Editing a nanobody against a DUF7662 domain-containing protein

The target was a DUF7662 domain-containing protein from Geodermatophilaceae: MSKYDPLEQWLRDPRRGDEATLGFADVEELLGASLPASAGRHRAWWANDPTHVHARAWLHAGWVVDAVDQRSLRVRFRRAA

The starting nanobody, numbered sequentially along its chain, was: QVQLQESGGGLVQAGGSLRLSCAASGRTFSIDVMGWFRQAPGKEREFVAAIFLDVGVTNYADSVKGRFTISRDNAKNTVYLQMNSLKPEDTAVYYCAAVDSDSDTDDNTYWGQGTQVTVSS

Folding the sequences together gives this model.
């Protein structure tokens, strides 16, 4: 069980299209917790690397991160299929 | 606890193919991701491919997408990496990795000893 499970469940909603753009604050609301400082400082935190617990949440749901804008504090997810 | 044994590495000419295997043994019941990383001399280890064992979802590094295919045989606790259209840039030691998802930390990854892949031009 991971603190990132709420993000996985949100992405698994079948009513969601093939792309989803969220503010970091939207992600924090889904999680009920703050993102770590690395999410704002390091683009690599958003890498699609399954050894990272947070990446496993979106990857297991069948999505990838395809863009991060740390200036506007937004992340874009896209269905991997 | 979890042991990973890679096989299938070797020397191949550019454009050729190799198939890597990684068999997991030991306490494997909580392993839900297996995959491959590689490390060339003087470079950092980089992600290559992974598969979620429960749902079969796969992920690939951009540099190998379309050329490499990861697959699984859950009955044997084994994953395979089919590597086609090999390039000299693919030369590296390839490491199998297995991730224990019972923890919400990054410390739950087991590594194999590696198998050398050398692609000659």
């Amino acid at each position: 069980m991971s603190k990132y499970d709420p993000l996985e469940q949100w992405l698994r909603d079948p009513r969601r299209g093939d792309e989803a753009t969220l503010g970091f604050a939207d992600v924090e609301e889904l999680l009920g917790a703050s993102l770590p400082a690395s999410a704002g400082r390091h683009r690599a935190w958003w890498a699609n690397d399954p050894t990272h617990v947070h990446a496993r949440a979106w990857l297991h749901a069948g999505w990838v991160v395809d863009a991060v804008d740390q200036r506007s504090l937004r992340v874009r997810f896209r269905r991997a299929a | 606890q979890v042991q990973l044994q890679e096989s299938g590495g070797g020397l191949v000419q550019a454009g050729g193919s190799l198939r890597l295997s990684c068999a997991a043994s030991g306490r494997t019941f909580s392993i839900d991701v297996m995959g491959w990383f590689r490390q060339a001399p003087g470079k950092e280890r980089e992600f290559v491919a992974a598969i979620f064992l429960d749902v079969g979802v796969t992920n690939y590094a951009d540099s190998v997408k379309g050329r490499f295919t990861i697959s699984r045989d859950n009955a044997k606790n084994t994953v395979y990496l089919q590597m086609n259209s090999l390039k000299p840039e693919d030369t590296a030691v390839y490491y199998c990795a297995a991730v224990d998802s019972d923890s919400d930390t990054d410390d739950n990854t087991y590594w194999g000893q590696g198998t050398q892949v050398t692609v000659s031009s």

All structures and effects on binding described here came from computer prediction, not from laboratory measurement.

1. With F52→L in CDR2, the modelled interface deteriorated sharply. The binder's F52 had rested against target R56, L59 and H60, and with leucine no reliable pose emerged. Leucine is also hydrophobic, but it probably could not replace a flat aromatic face on this patch. The starting nanobody remained the working design.

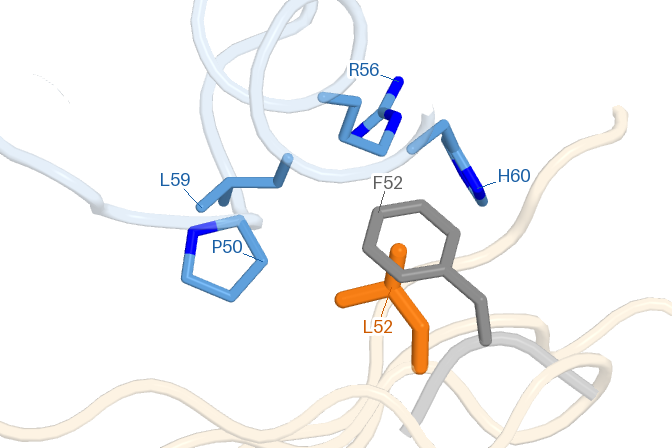
F52→L is shown near target P50, R56, L59 and H60, with the old side chain gray, the new one orange and target residues blue. Each close-up shows one of several predicted models, with close polar atoms joined by dashes; the description keeps to bonds found in a majority of the models.

2. The CDR2 edit D54→P was predicted to make the nanobody bind far more weakly. The binder's aspartate had touched target H60 and formed a hydrogen bond with it. Proline has no polar side chain and restricts the backbone, either of which might explain why the binding pose became uncertain. The edit was dropped.

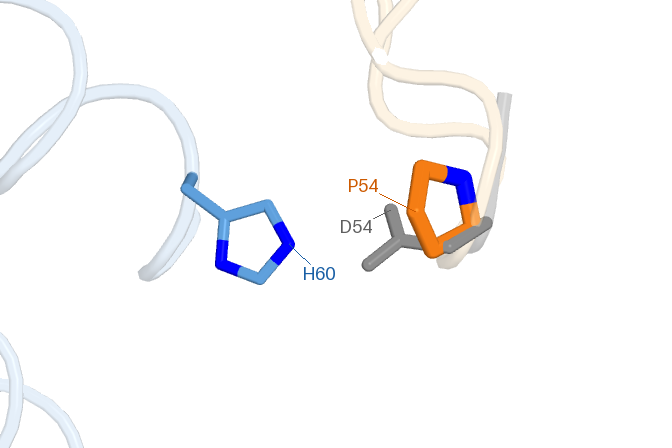
D54→P is shown beside target H60, with the variant laid onto the earlier design's pose.

3. D54→W also gave a design expected to be a much weaker binder, and it was discarded. The model could not place it with confidence. Tryptophan is much bulkier than aspartate and lacks its hydrogen-bond acceptors, suggesting that a small polar group better suited this spot beside target H60.

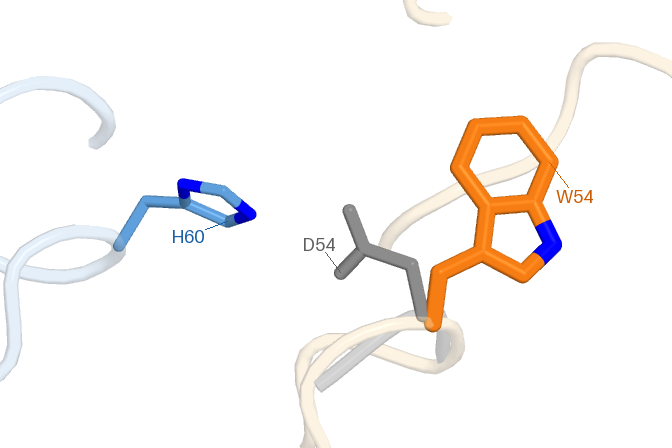
D54→W is shown beside target H60, with the variant laid onto the earlier design's pose.

4. After D106→S in CDR3, predicted affinity was essentially unchanged. The binder's aspartate had lain against target H52 and hydrogen-bonded to the backbone of target V53, whereas the shorter serine made no consistent contact. Those interactions apparently contributed little overall. The working design kept D106.

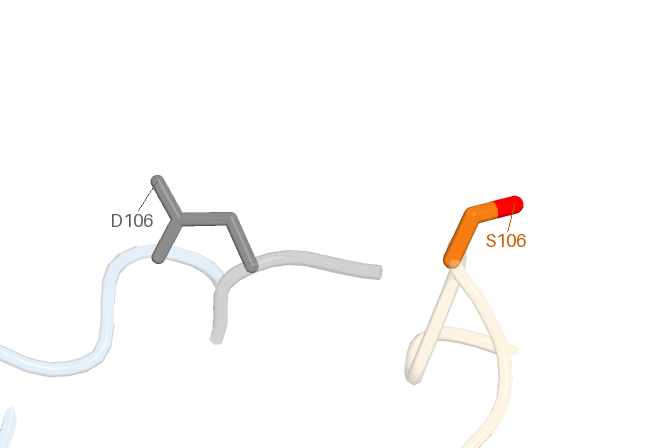
D106→S is shown with the old binder laid onto the new pose and no target residue close enough to draw.

5. V57→I + T58→P, both in CDR2, left the modelled interface about as good as before. Binder V57 had only grazed target L59 and H60, and isoleucine merely extended that faint contact to target G62. Neither threonine nor proline at binder position 58 engaged the target consistently. Both positions seemed peripheral, and neither edit was kept.

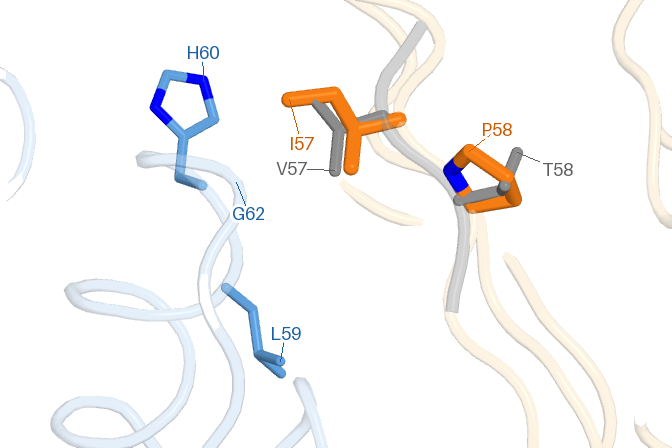
V57→I + T58→P is shown with target L59, H60 and G62.

6. Predicted affinity decreased steeply with D104→W in CDR3. The binder's aspartate had brushed target M1, S2 and K3, at the start of the chain, as well as V53. The tryptophan design had no dependable pose, perhaps because a large ring was hard to accommodate in this part of the loop. It was set aside.

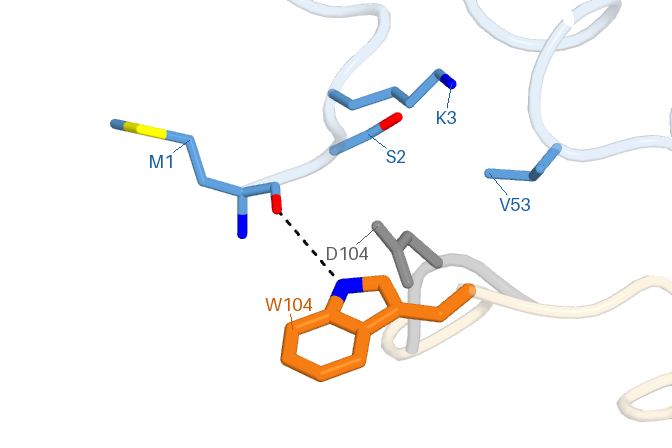
D104→W is shown with target M1, S2, K3 and V53.

7. The design carrying V33→G + N108→Y was predicted to bind much more weakly. Binder V33 in CDR1 had sat against target P50, while N108 in CDR3 had only skimmed target R56. Glycine removed a hydrophobic side chain and tyrosine added bulk, but with both changed and the pose unresolved, neither could be singled out. Both were dropped.

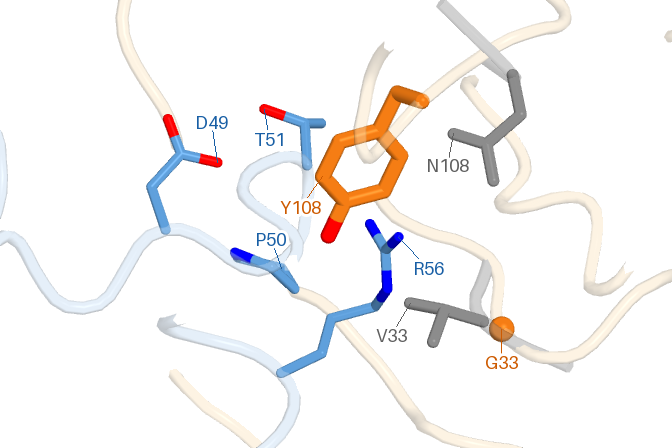
V33→G + N108→Y is shown near target D49, P50, T51 and R56, with the variant laid onto the earlier design's pose.

8. S30→G in CDR1 made no appreciable difference to predicted affinity. Neither residue held a lasting contact with the target. Elsewhere, binder T109 settled against target T51 and binder D54 stopped packing against target H60, with no evident net benefit. The working design stayed as it was.

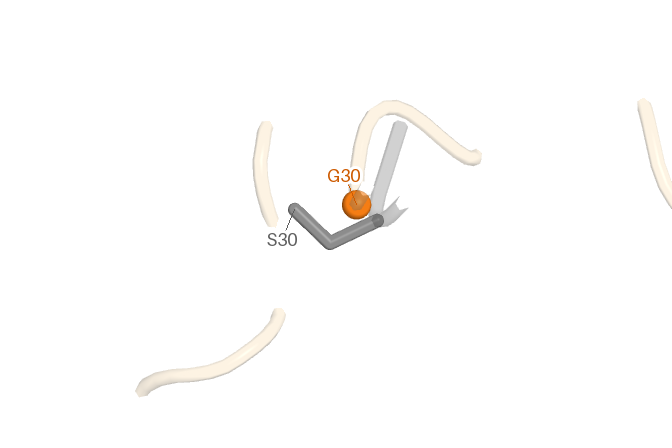
S30→G is shown with no target residue close enough to draw.

9. The modelled interface deteriorated greatly with F52→P, which was not kept. No trustworthy pose replaced the one in which the binder's phenylalanine met target R56, L59 and H60. Like leucine, proline lacks an aromatic face, and it may also have distorted CDR2.

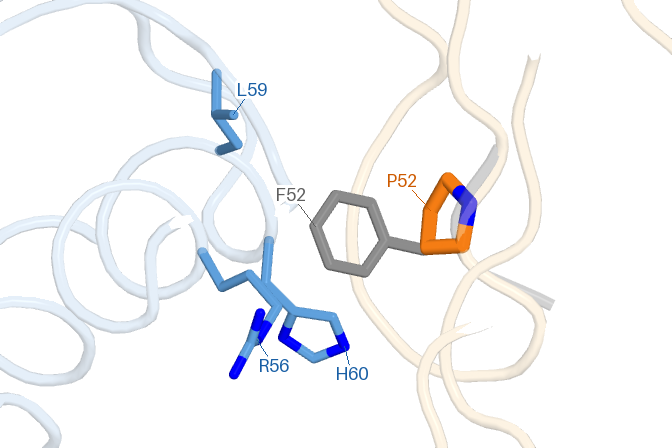
F52→P is shown near target R56, L59 and H60, with the variant laid onto the earlier design's pose.

10. N59→Y in CDR2 was expected to yield a far weaker binder. The binder's asparagine had leaned on target L59, but the tyrosine design could not be positioned reliably. The contacts offered no explanation for so large a loss, and the working design retained N59.

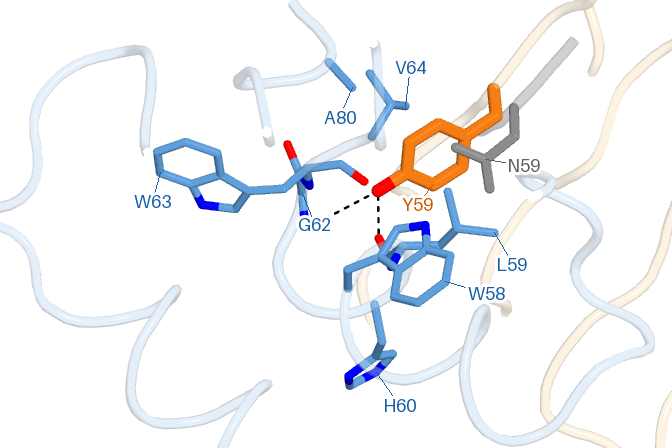
N59→Y is shown with target W58, L59, H60, G62, W63, V64 and A80.

11. With F52→Q + V99→Q, predicted affinity decreased dramatically. Binder F52 had covered target R56, L59 and H60, and V99 in CDR3 had pressed against target T51 and R56. Replacing both hydrophobic side chains with flexible polar ones plausibly undid this packing, although the pose was too uncertain to tell and their separate effects were unknown. Neither edit was carried forward.

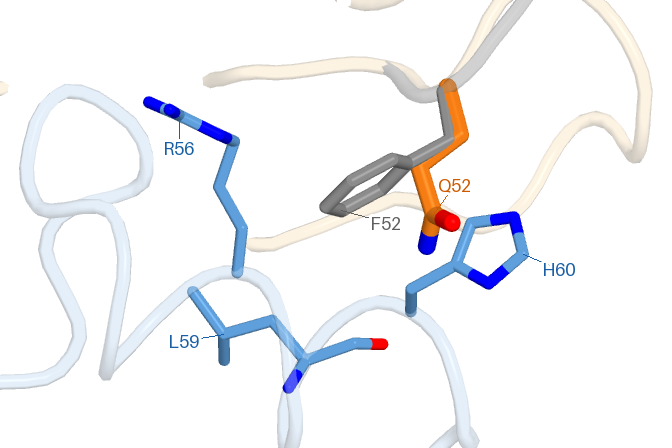
F52→Q is shown near target R56, L59 and H60, with the variant laid onto the earlier design's pose.

12. F52→W was predicted to make the nanobody bind more weakly, though less drastically than the earlier replacements of F52. Again the pose was unreliable. Taken together, these designs suggested that the patch formed by target R56, L59 and H60 preferred an aromatic ring of about phenylalanine's size. The working design kept F52.

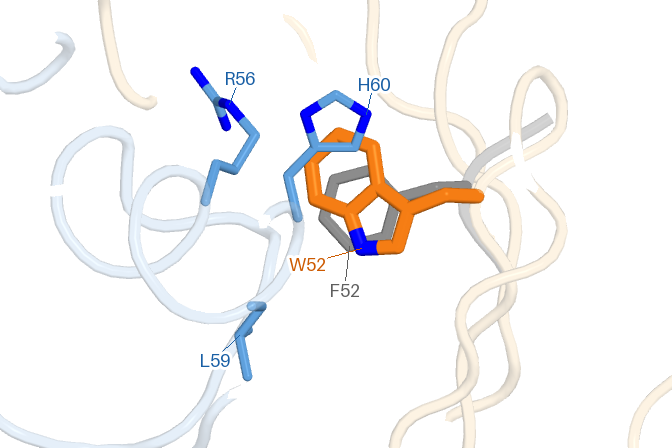
F52→W is shown with target R56, L59 and H60.

13. The modelled interface improved with V55→T + S101→G, and this became the working design. In CDR2, threonine lay against target H60 as valine had, offering a similar shape with an added hydroxyl. Binder position 101 in CDR3 had no regular contact before or after. Binder T109 gained packing against target T51 and binder D54 lost its packing against H60, but the same shifts had brought no benefit in design 8. The contacts therefore left the gain unexplained, and neither edit could be credited alone.

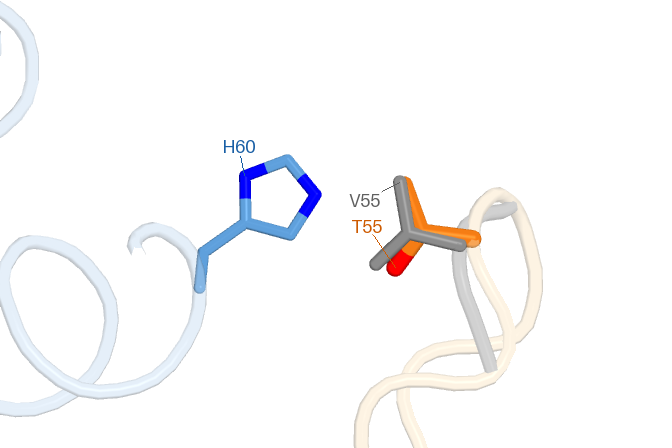
V55→T is shown beside target H60.

14. N59→W gave a design predicted to bind more tightly, and it was adopted. Where the binder's asparagine had reached only target L59, tryptophan spread across target N48, P50, L59 and V64 and hydrogen-bonded to the backbone of N48. Binder framework residue F47 also gained contact with target N48 and D49. There were apparent costs: binder A50 lost contact with target P50, binder F52 with target R56, and binder D54 lost its hydrogen bond to target H60. Binder K65 also approached the similarly charged target R78. The broader packing and new bond presumably outweighed these, and bulk alone seemed unlikely to explain the earlier tyrosine result.

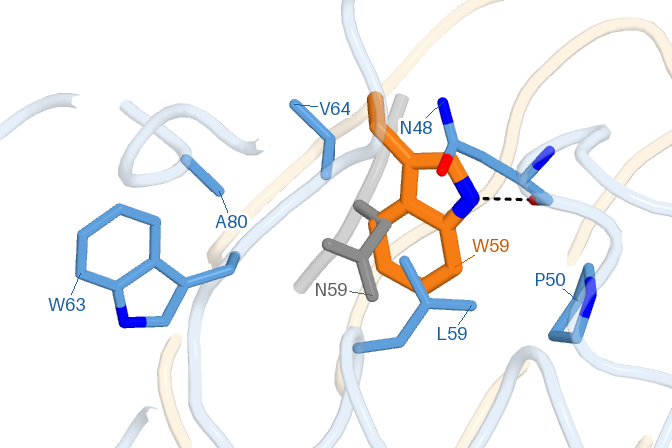
N59→W is shown with target N48, P50, L59, W63, V64 and A80.

15. With W59→H, predicted affinity increased again, and histidine entered the working design. The smaller ring gave up tryptophan's contacts with target N48, P50 and V64, but stayed against target L59 and hydrogen-bonded to its backbone. Binder A50 returned to target P50, binder D54 regained its bond to target H60, and binder V99 packed against target T51. Binder F47 lost its added contacts, while binder K65 moved away from target R78. Histidine probably supplied a backbone bond with less disturbance to its neighbours. Both it and tryptophan carry a ring NH that tyrosine lacks, which may have mattered here.

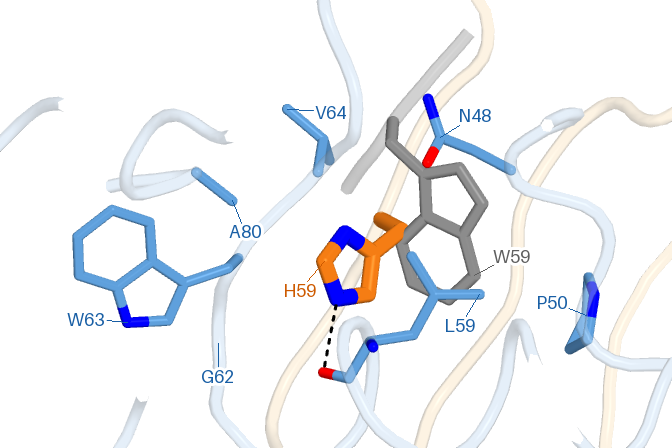
W59→H is shown with target N48, P50, L59, G62, W63, V64 and A80.

16. D32→L + D104→G produced a design expected to be a stronger binder, and both edits were kept. In CDR1, leucine lightly touched target R56, as aspartate had, and also brushed target H60. In CDR3, glycine remained loosely in touch with target M1, S2 and V53 but no longer with K3. Binder H59 additionally packed against target G62. Shedding two negative charges or loosening CDR3 may have helped, but these modest contact changes did not establish a cause or separate the edits.

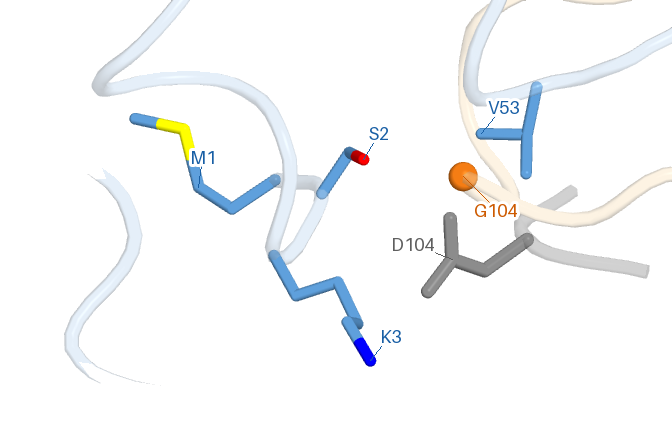
D104→G is shown with target M1, S2, K3 and V53.

Design 16 was the best overall. It differed from the start by D32→L + V55→T + N59→H + S101→G + D104→G, had a confidently modelled interface, and was predicted to bind far more tightly than the starting nanobody.

Its sequence was: QVQLQESGGGLVQAGGSLRLSCAASGRTFSILVMGWFRQAPGKEREFVAAIFLDTGVTHYADSVKGRFTISRDNAKNTVYLQMNSLKPEDTAVYYCAAVDGDSGTDDNTYWGQGTQVTVSS

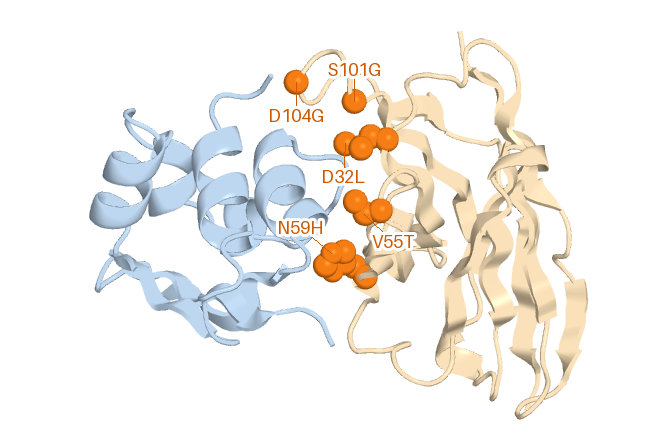
The whole final complex is shown with the target pale blue, the binder pale orange and side chains that differ from the start as orange spheres.

The predictions favored a binder that covered both the target's D49–H52 loop and the helical patch around R56, L59 and H60. On the loop side, hydrophobic residues carried the interface: binder V33, F47 and A50 met target P50, while binder F37, V99 and W111, joined by T109, met target T51. Most of these were never edited, so their importance was inferred from contacts. On the helix side, the predictions favored phenylalanine at binder position 52 against target L59 and H60, aspartate at 54 to hydrogen-bond with H60, and histidine at 59 to bond with the backbone of target L59. In CDR3, the backbone of binder T105 bonded to target R56 and binder D106 to the backbone of target V53, although serine at 106 was tolerated.

Leucine at binder position 32, threonine at 55 and glycines at 101 and 104 were favored only as parts of paired edits. The predictions argued against every tested replacement of F52, proline or tryptophan at 54, tyrosine at 59, tryptophan at 104, and the combination V33→G + N108→Y. Overall, they favored preserving the hydrophobic contacts and choosing rings that could hydrogen-bond to the target's backbone without displacing their neighbours.